# Reading a nanobody interface on TFB5: a guided self-test

The target is TFB5 from flax (Linum), a small subunit of the general transcription and DNA repair factor IIH; the chain used here may be only one domain of it. The binder is a nanobody, a single antibody domain that mostly makes contact through three loops, CDR1, CDR2 and CDR3.

The site is built around a target helix running from Ile16 to Leu28, mostly greasy but with polar Gln20, His24 and Asp27 along it. Beside it lie a second helix (Ala58 to Gln65), the acidic loop residue Glu42, and a tail from Phe68 to Pro71.

Everything below is computed, structures and outcomes alike: binding is predicted from how a model judges the interface, and nothing has been measured. Residues are numbered sequentially along each chain, not by an antibody scheme.

Target sequence: MVGNASTEGVFIACDILMAQLIIHMNDLKAPSEKFIVRVLDEKHLFVLPDAAGMIRKAISKSRKQNSFQRPS

Starting binder sequence: QVQLVESGGGLVQPGGSLRLSCAASGFTFSNYLMNWYRQVPGQGLEWVTSISSGGTAFYADSVKGRFTVSRDNPKSTVSLQMNSLKPEDTGVYYCMAVNVFSYDNYHWGQGTQVTVSS

Computed backbone of the complex, before any changes:
């Protein structure tokens, strides 16, 4: 008997900082809650479909706040 | 009280090395993406490197292969080993922490001067 496994996923393209934020979020998840299937490179991730909405929302927020301002 | 305190800057000749350190307090360190930025004279603020709680690090192209970032979560510290330094690396280096659950929650250190000059 041959088992087949396929992983549906969504490609995410973002800047390096946002990729790091997403990777960090994944690092904090319990093993059963990990949502990154593969880190393709520093700007490209392959994630589970259930996480894509959350990730796209986070990317949208980051674009508004991507220039972190220093005090003074 | 949130604090980020950088140390280890100084004057070094081209080709030399420095190790920067950033000590963090007042927040749950593991929830924060840790970053190094630098302000180079005559240029804007430049991202240098980031490191996740799990140790995944990315680098600006200008420093790849020369700089190494690390973090020690139990000690709430992040370090930057800078090798093969060039005059263009001269600047003020800032440690920056951003909460991965709320991106408007971020903190800057006061910076440490690195000068690469003969």
């Amino acid at each position: 008997m041959v088992g087949n496994a396929s992983t549906e996923g969504v490609f995410i393209a973002c800047d390096i900082l946002m990729a790091q934020l997403i990777i960090h979020m994944n690092d904090l998840k319990a093993p059963s809650e990990k949502f990154i299937v593969r880190v393709l490179d520093e700007k490209h991730l392959f994630v589970l479909p259930d996480a894509a909405g959350m990730i796209r929302k986070a990317i949208s927020k980051s674009r508004k706040q991507n220039s972190f301002q220093r005090p003074s | 009280q949130v604090q980020l305190v950088e140390s280890g800057g100084g004057l070094v000749q081209p080709g030399g090395s420095l190790r920067l350190s950033c000590a963090a307090s007042g927040f749950t360190f593991s929830n924060y993406l840790m970053n190094w930025y630098r302000q180079v004279p005559g240029q804007g603020l430049e991202w240098v490197t980031s490191i996740s709680s799990g140790g995944t690090a990315f680098y600006a192209d200008s420093v790849k292969g020369r700089f190494t970032v690390s973090r020690d979560n139990p000690k709430s510290t992040v370090s930057l080993q800078m090798n093969s330094l060039k005059p263009e690396d001269t600047g003020v280096y800032y440690c920056m922490a951003v909460n991965v659950f709320s991106y408007d929650n971020y903190h800057w250190g006061q910076g440490t001067q690195v000068t690469v000059s003969s």

Each trial changes the baseline, meaning the best design so far. Try to answer before reading the prediction.

## CDR3 and CDR2 along the helix and tail

Trial 1. In CDR3 of the binder, Val100 rests on target residues Leu21, His24 and Met25, while Tyr103 lies against Met18, Leu21 and Ser62. Classify the effect of Val100→Pro/Tyr103→Phe on predicted interface affinity: enhancing, neutral, or detrimental?

Prediction: detrimental. The baseline stays as it is. The model cannot place either new side chain reliably, so there are no new contacts to read. Both replacements are still largely nonpolar, so lost greasiness is not an obvious cause, and the pair does not show which mutation does the harm.

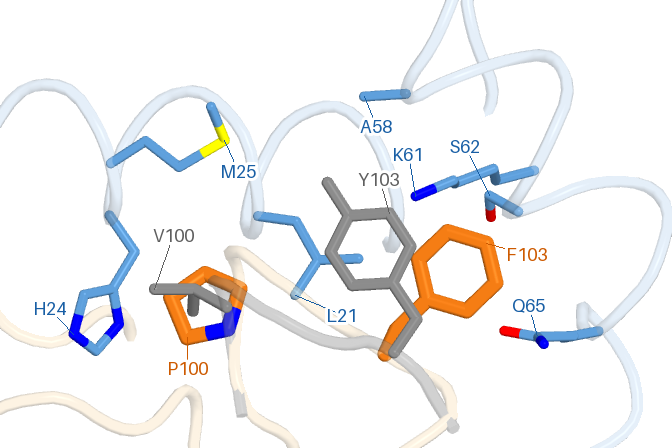
Val100→Pro/Tyr103→Phe on the earlier design's pose, with old side chains gray, new ones orange, and target residues including Leu21, His24, Met25 and Ser62 blue. Throughout, dashed lines are the polar contacts of just the one model drawn; the text counts only contacts that most of the models share.

Trial 2. Phe58, at the far end of CDR2, touches Ile16, Gln20, Ile23 and Glu42 on the target. I was wondering whether you might tell me if the Phe58→Ile change is predicted to make this a weaker binder of the target.

Prediction: yes, a weaker binder. Phe58 is kept. Isoleucine is also hydrophobic but has no aromatic ring. Its position is too uncertain for its contacts to be listed, so the cause stays open.

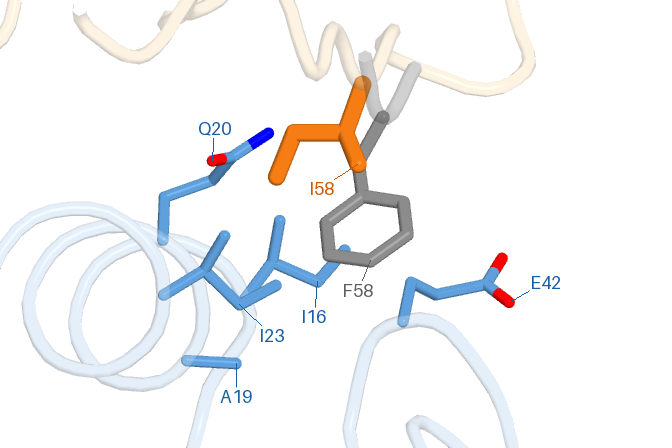
Phe58→Ile beside target residues Ile16, Ala19, Gln20, Ile23 and Glu42.

Trial 3. Met96, at the start of CDR3, lies against Phe68 in the target's tail. By the model's reckoning, does the Met96→Val variant bind the target more tightly than the baseline does?

Prediction: no, less tightly. Met96 remains in the baseline. Valine's pose is not dependable, but it is a shorter side chain, and probably covers less of Phe68.

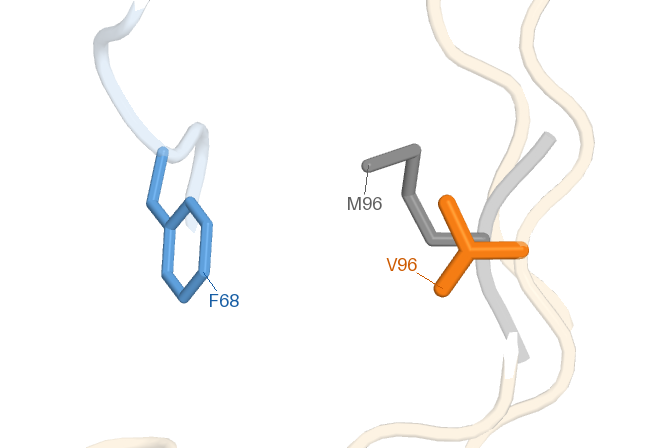
Met96→Val beside target residue Phe68.

## CDR1 and CDR2 around His24

Trial 4. In CDR1, Asn31 makes only marginal contact with His24 and Leu28, and Tyr32 only grazes His24. I'd welcome your opinion on whether Asn31→Gly/Tyr32→Phe pushes the predicted affinity of the binder up or down.

Prediction: down. Neither mutation is carried forward. The new residues have no trustworthy placement, and the original contacts are too slight to explain the loss. Both mutations remove polar groups, which may matter, but their effects cannot be separated.

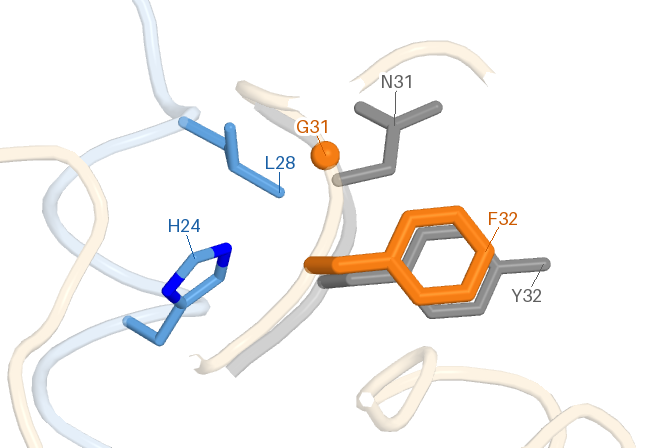
Asn31→Gly/Tyr32→Phe beside target residues His24 and Leu28.

Trial 5. Ser50 in CDR2 sits on Gln20 and also hydrogen-bonds to it through the binder's backbone. Which direction does predicted binding move with Ser50→Trp?

Prediction: downward. Ser50 stays. No reliable position emerges for the tryptophan. It is far larger than serine, so crowding at this close contact is a reasonable inference.

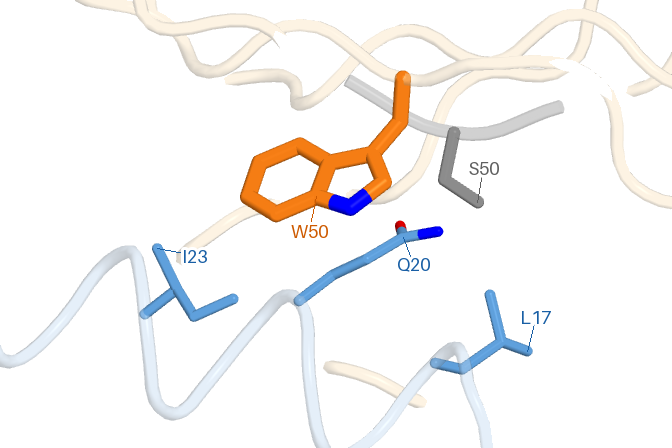
Ser50→Trp beside target residues Leu17, Gln20 and Ile23.

Trial 6. Two backbone hydrogen bonds are in play: Ser30 in CDR1 makes one to His24, and Gly54 in CDR2 makes one to Asp27. Classify the effect of Ser30→Gly/Gly54→Ser on predicted interface affinity: enhancing, neutral, or detrimental?

Prediction: detrimental. The baseline is unchanged. The model is unsure where either new residue goes. Since both original bonds come from the backbone, swapping side chains does not directly delete them; the contacts therefore leave the result unexplained, and the blame undivided.

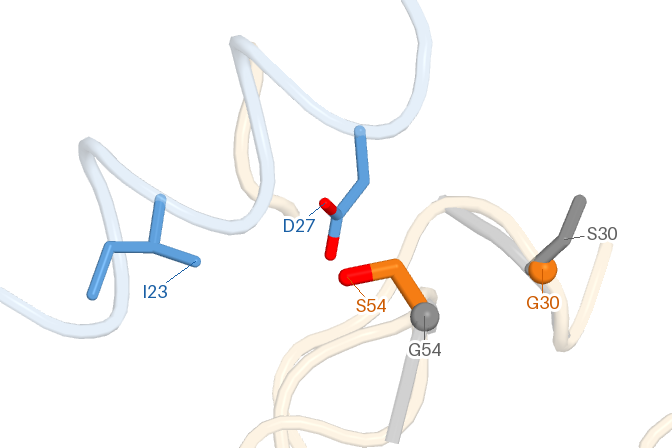
Ser30→Gly/Gly54→Ser on the earlier design's pose, beside target residues Ile23 and Asp27.

## The CDR2 turn and CDR3 position 103

Trial 7. Ser53 in CDR2 rests on His24 and hydrogen-bonds to it twice over, through its backbone and its side chain. Tyr103 in CDR3 lies on Met18, Leu21 and Ser62. I was wondering whether you might tell me if the Ser53→Ala/Tyr103→Trp change is predicted to make this a weaker binder of the target.

Prediction: not weaker; stronger, in fact, and by a large margin. Both mutations enter the baseline. Ala53 keeps the backbone bond and the contact with His24 but gives up the side-chain bond. Trp103 keeps Tyr103's contacts and adds Ile22 and Ala58, while unchanged Val98 now also meets Leu21. The larger aromatic surface probably suits this greasy patch, though this trial alone cannot divide the credit.

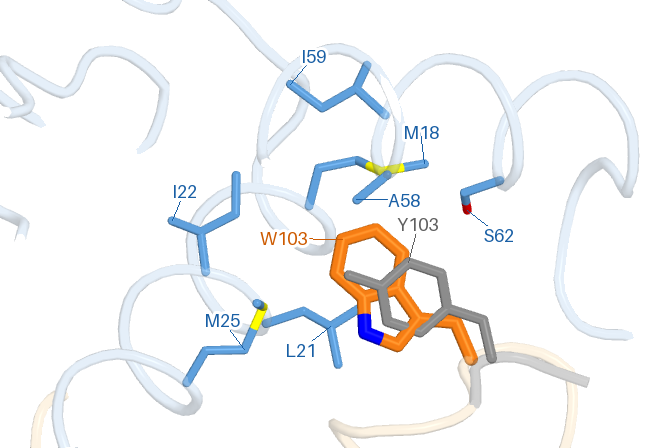
Tyr103→Trp, from the variant that also carries Ser53→Ala, beside target residues including Met18, Leu21, Ile22, Ala58 and Ser62.

Trial 8. Gly54 still offers its backbone hydrogen bond to Asp27. By the model's reckoning, does the Gly54→Thr variant bind the target more tightly than the baseline does?

Prediction: no, less tightly. Gly54 is retained. Thr54 preserves the backbone bond, adds a side-chain hydrogen bond to Asp27 and rests against it, so the contacts improve while the prediction worsens. Perhaps the added bulk costs more than those contacts return.

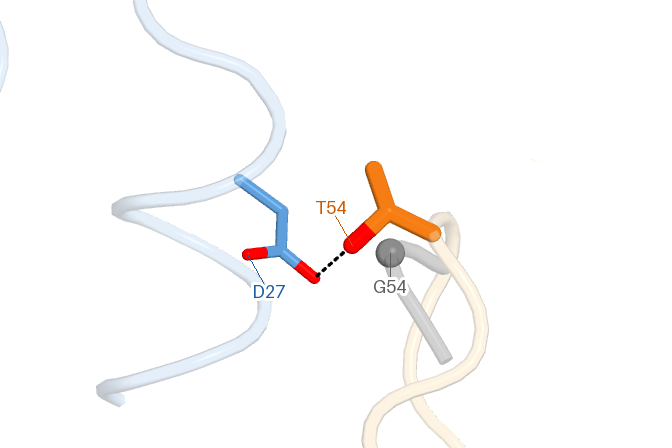
Gly54→Thr beside target residue Asp27.

Trial 9. Trp103 now touches Met18, Leu21, Ile22, Ala58 and Ser62. I'd welcome your opinion on whether Trp103→Phe pushes the predicted affinity of the binder up or down.

Prediction: down, and far down. Trp103 stays. Phe103 holds on to Met18, Leu21, Ala58 and Ser62 but loses Ile22. Its single ring is smaller than tryptophan's double one, and likely fills this patch less well.

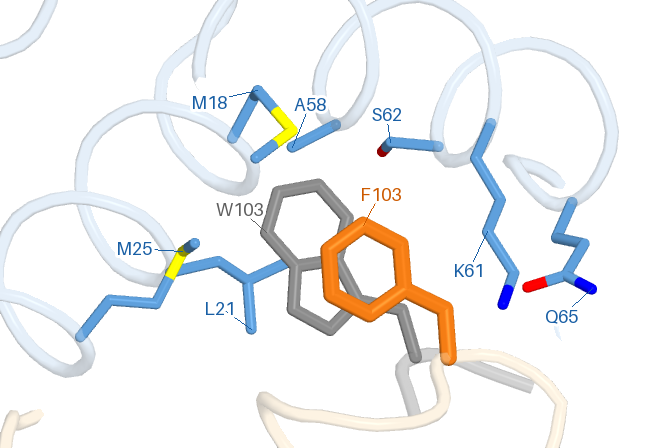
Trp103→Phe beside target residues including Met18, Leu21, Ala58 and Ser62.

Trial 10. The same tryptophan, with the same five contacts, is exchanged for the starting design's tyrosine, while Ala53 is left in place. Which direction does predicted binding move with Trp103→Tyr?

Prediction: downward, by a large step. The baseline keeps Trp103. The tyrosine cannot be placed with confidence, but it is smaller and more polar than tryptophan, a plausible handicap here. Because only position 103 changes, this trial isolates a large predicted benefit of tryptophan over tyrosine when Ala53 is present.

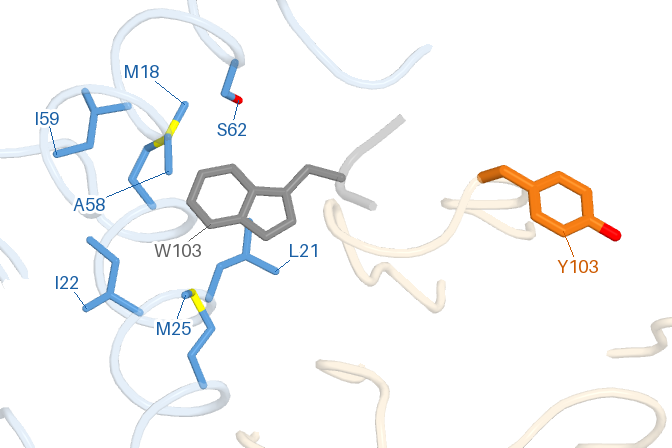
Trp103→Tyr on the earlier design's pose, beside target residues including Met18, Leu21, Ile22, Ala58 and Ser62.

## Mid-CDR3, and the loops beside Gln20

Trial 11. Val98 in CDR3 bridges Leu21 on the helix and Phe68 in the tail. Classify the effect of Val98→Ile on predicted interface affinity: enhancing, neutral, or detrimental?

Prediction: enhancing, plainly so. Ile98 joins the baseline. It retains both contacts and reaches Leu17 as well. Isoleucine is slightly larger and just as greasy, so the likely gain is extra hydrophobic contact.

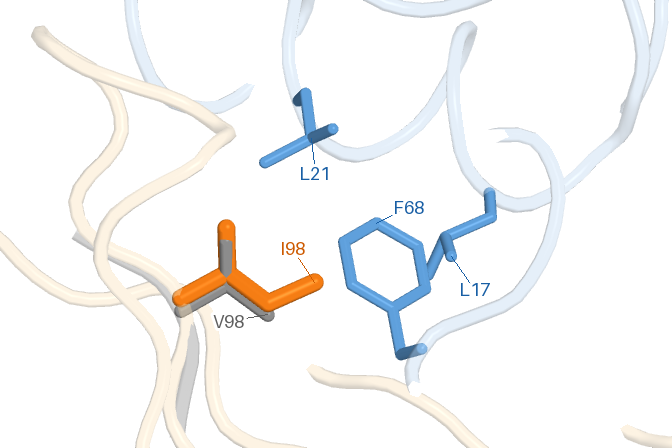
Val98→Ile beside target residues Leu17, Leu21 and Phe68.

Trial 12. Thr56 in CDR2 makes a backbone hydrogen bond to Gln20, and its side chain lies against Ile23. I was wondering whether you might tell me if the Thr56→Ser change is predicted to make this a weaker binder of the target.

Prediction: yes, a much weaker binder. Thr56 remains. Serine's placement is unresolved. It keeps the hydroxyl but lacks threonine's methyl group, so reduced greasy contact with Ile23 is a likely factor.

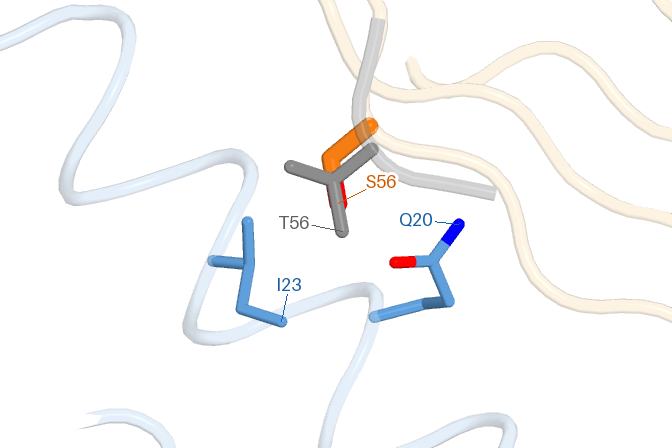
Thr56→Ser beside target residues Gln20 and Ile23.

Trial 13. Leu33 in CDR1 packs against Gln20 and Leu21. By the model's reckoning, does the Leu33→Gln variant bind the target more tightly than the baseline does?

Prediction: no, far less tightly. Leu33 is kept. The glutamine has no dependable pose, but it puts a polar group where a greasy side chain had met Leu21, which probably carries a cost.

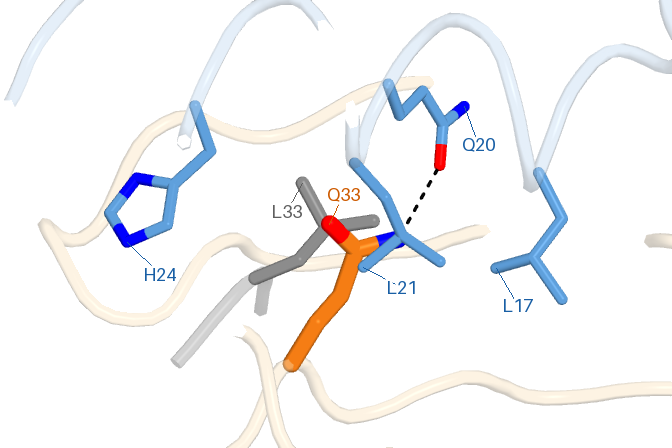
Leu33→Gln beside target residues Leu17, Gln20, Leu21 and His24.

## CDR2 position 58, near Glu42

Trial 14. Phe58 still spans Ile16, Gln20, Ile23 and Glu42. I'd welcome your opinion on whether Phe58→Pro pushes the predicted affinity of the binder up or down.

Prediction: up, by a plain margin. Pro58 enters the baseline. It touches Ile16, Gln20 and Glu42 but not Ile23, and Ser50 loses its backbone bond to Gln20. Elsewhere, Tyr94 gains a hydrogen bond to Arg70 and Trp103 reaches Ile59. Position 58's own contacts shrink, so they do not explain the gain; the distant ones may contribute.

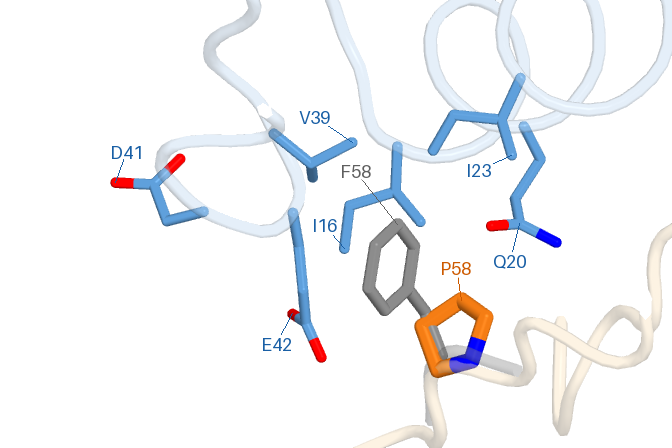
Phe58→Pro beside target residues including Ile16, Gln20, Ile23 and Glu42.

Trial 15. Pro58 now rests on Ile16, Gln20 and Glu42. Which direction does predicted binding move with Pro58→Leu?

Prediction: downward, and steeply. Pro58 stays. Leu58 keeps Gln20 and Glu42 but drops Ile16, although Ser50 recovers its backbone bond to Gln20. Losing Ile16 may contribute, but leucine is greasy too, so hydrophobicity alone does not account for the difference.

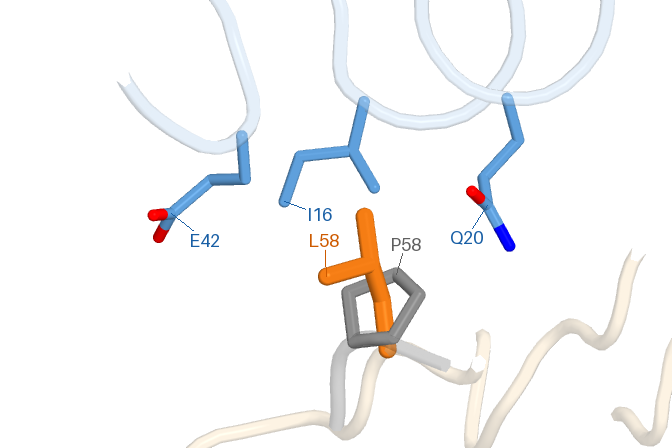
Pro58→Leu beside target residues Ile16, Gln20 and Glu42.

## CDR3 aromatics and the CDR2 edge

Trial 16. Tyr106, late in CDR3, lies against Phe68. Classify the effect of Tyr106→Trp on predicted interface affinity: enhancing, neutral, or detrimental?

Prediction: detrimental. Tyr106 is retained. Trp106 keeps Phe68 and adds Leu17, and Leu45 picks up Pro71. Yet Tyr94 loses its contact and hydrogen bond with Arg70, and Met96 leaves Phe68. The bulkier ring system probably disturbs its neighbours.

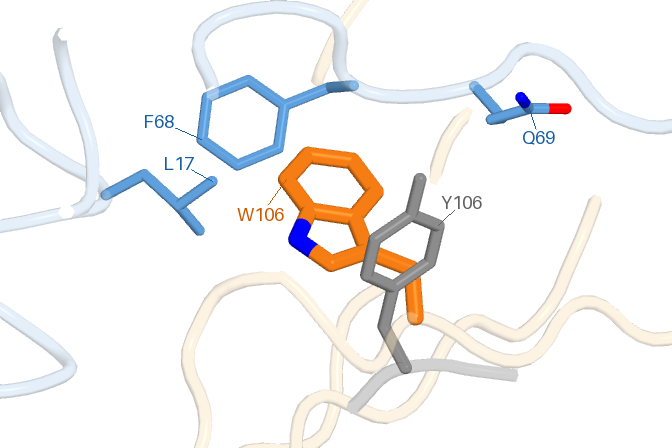
Tyr106→Trp beside target residues Leu17, Phe68 and Gln69.

Trial 17. Phe101 in CDR3 covers Leu28, at the end of the target's helix. I was wondering whether you might tell me if the Phe101→Leu change is predicted to make this a weaker binder of the target.

Prediction: yes, a much weaker binder. Phe101 stays. Leu101 finds no lasting contact with the target, and Trp103 loses Ile59, while Leu45 gains Arg70. Leucine is smaller and has no ring, so it probably cannot cover Leu28 as phenylalanine does.

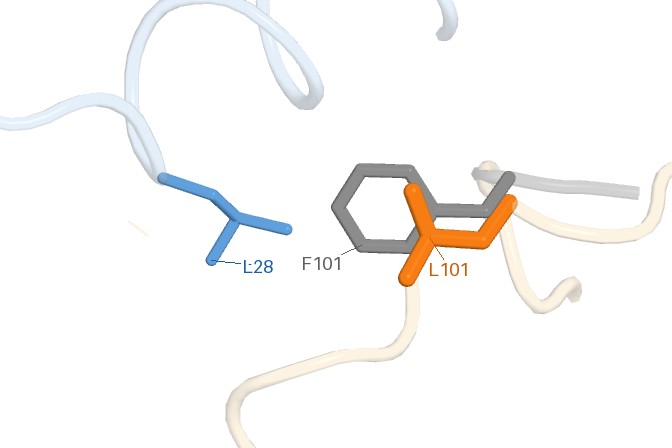
Phe101→Leu beside target residue Leu28.

Trial 18. Ser52 in CDR2 touches His24 and hydrogen-bonds to Asp27. By the model's reckoning, does the Ser52→Thr variant bind the target more tightly than the baseline does?

Prediction: no, just about as tightly. Ser52 remains in the baseline. Thr52 keeps both interactions and adds Gln20 and Ile23, and Ser50's side chain gains a hydrogen bond to Gln20. Why these extras bring no predicted gain is not clear from the contacts.

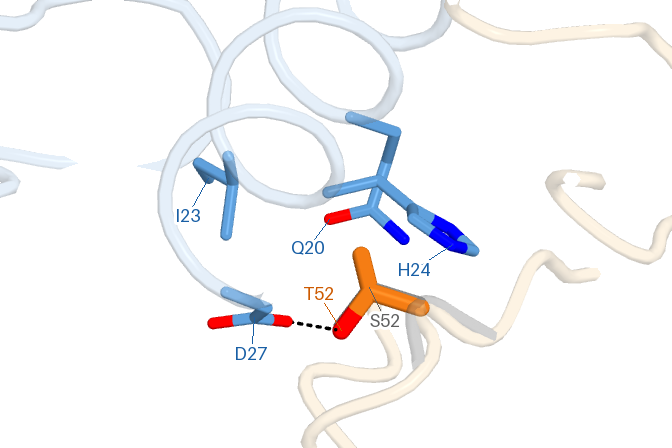
Ser52→Thr beside target residues Gln20, Ile23, His24 and Asp27.

## The whole interface

The overall best design carries Ser53→Ala/Tyr103→Trp, Val98→Ile and Phe58→Pro, and is predicted to bind far better than the starting design.

Best binder sequence: QVQLVESGGGLVQPGGSLRLSCAASGFTFSNYLMNWYRQVPGQGLEWVTSISAGGTAPYADSVKGRFTVSRDNPKSTVSLQMNSLKPEDTGVYYCMAINVFSWDNYHWGQGTQVTVSS

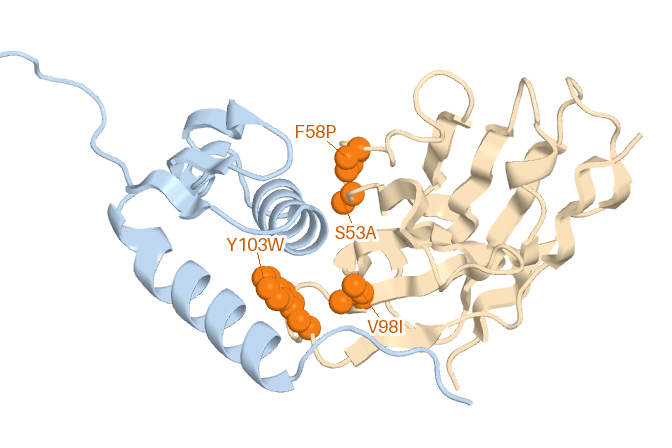
The whole final complex, with the target pale blue, the binder pale orange, and the side chains that differ from the start shown as orange spheres.

## What this target wants from a binder

The predictions favor a greasy, aromatic CDR3 laid across the helices and tail. Position 103 matters greatly: tryptophan is strongly preferred to phenylalanine or tyrosine. Isoleucine beats valine at 98, and phenylalanine is much better than leucine at 101. Against Phe68, methionine at 96 and tyrosine at 106 are favored; a larger ring at 106 appears to cost neighbouring contacts.

Around Gln20, the predictions favor leucine at 33 rather than polar glutamine, threonine rather than serine at 56, and a small serine rather than tryptophan at 50. Near Asp27, glycine at 54 is preferred to threonine, while serine and threonine at 52 look interchangeable. Position 58 favors proline over phenylalanine or leucine, for reasons the contacts leave unsettled; isoleucine there fell below phenylalanine.

Some lessons stay tied to pairs. Alanine at 53 is compatible with the best design, but its own effect is unknown, as are the separate effects of the mutations at 30, 31, 32 and 100. The salt bridge from the binder's Lys64 to Glu42, and Trp108's contacts with the tail, were never varied, so keeping them is simply the cautious choice.

The broader caution is that extra contacts do not guarantee a better prediction, as threonine at 54 and tryptophan at 106 show. Fill the greasy patches, avoid polar groups facing them, and be wary of bulk where a small residue already fits.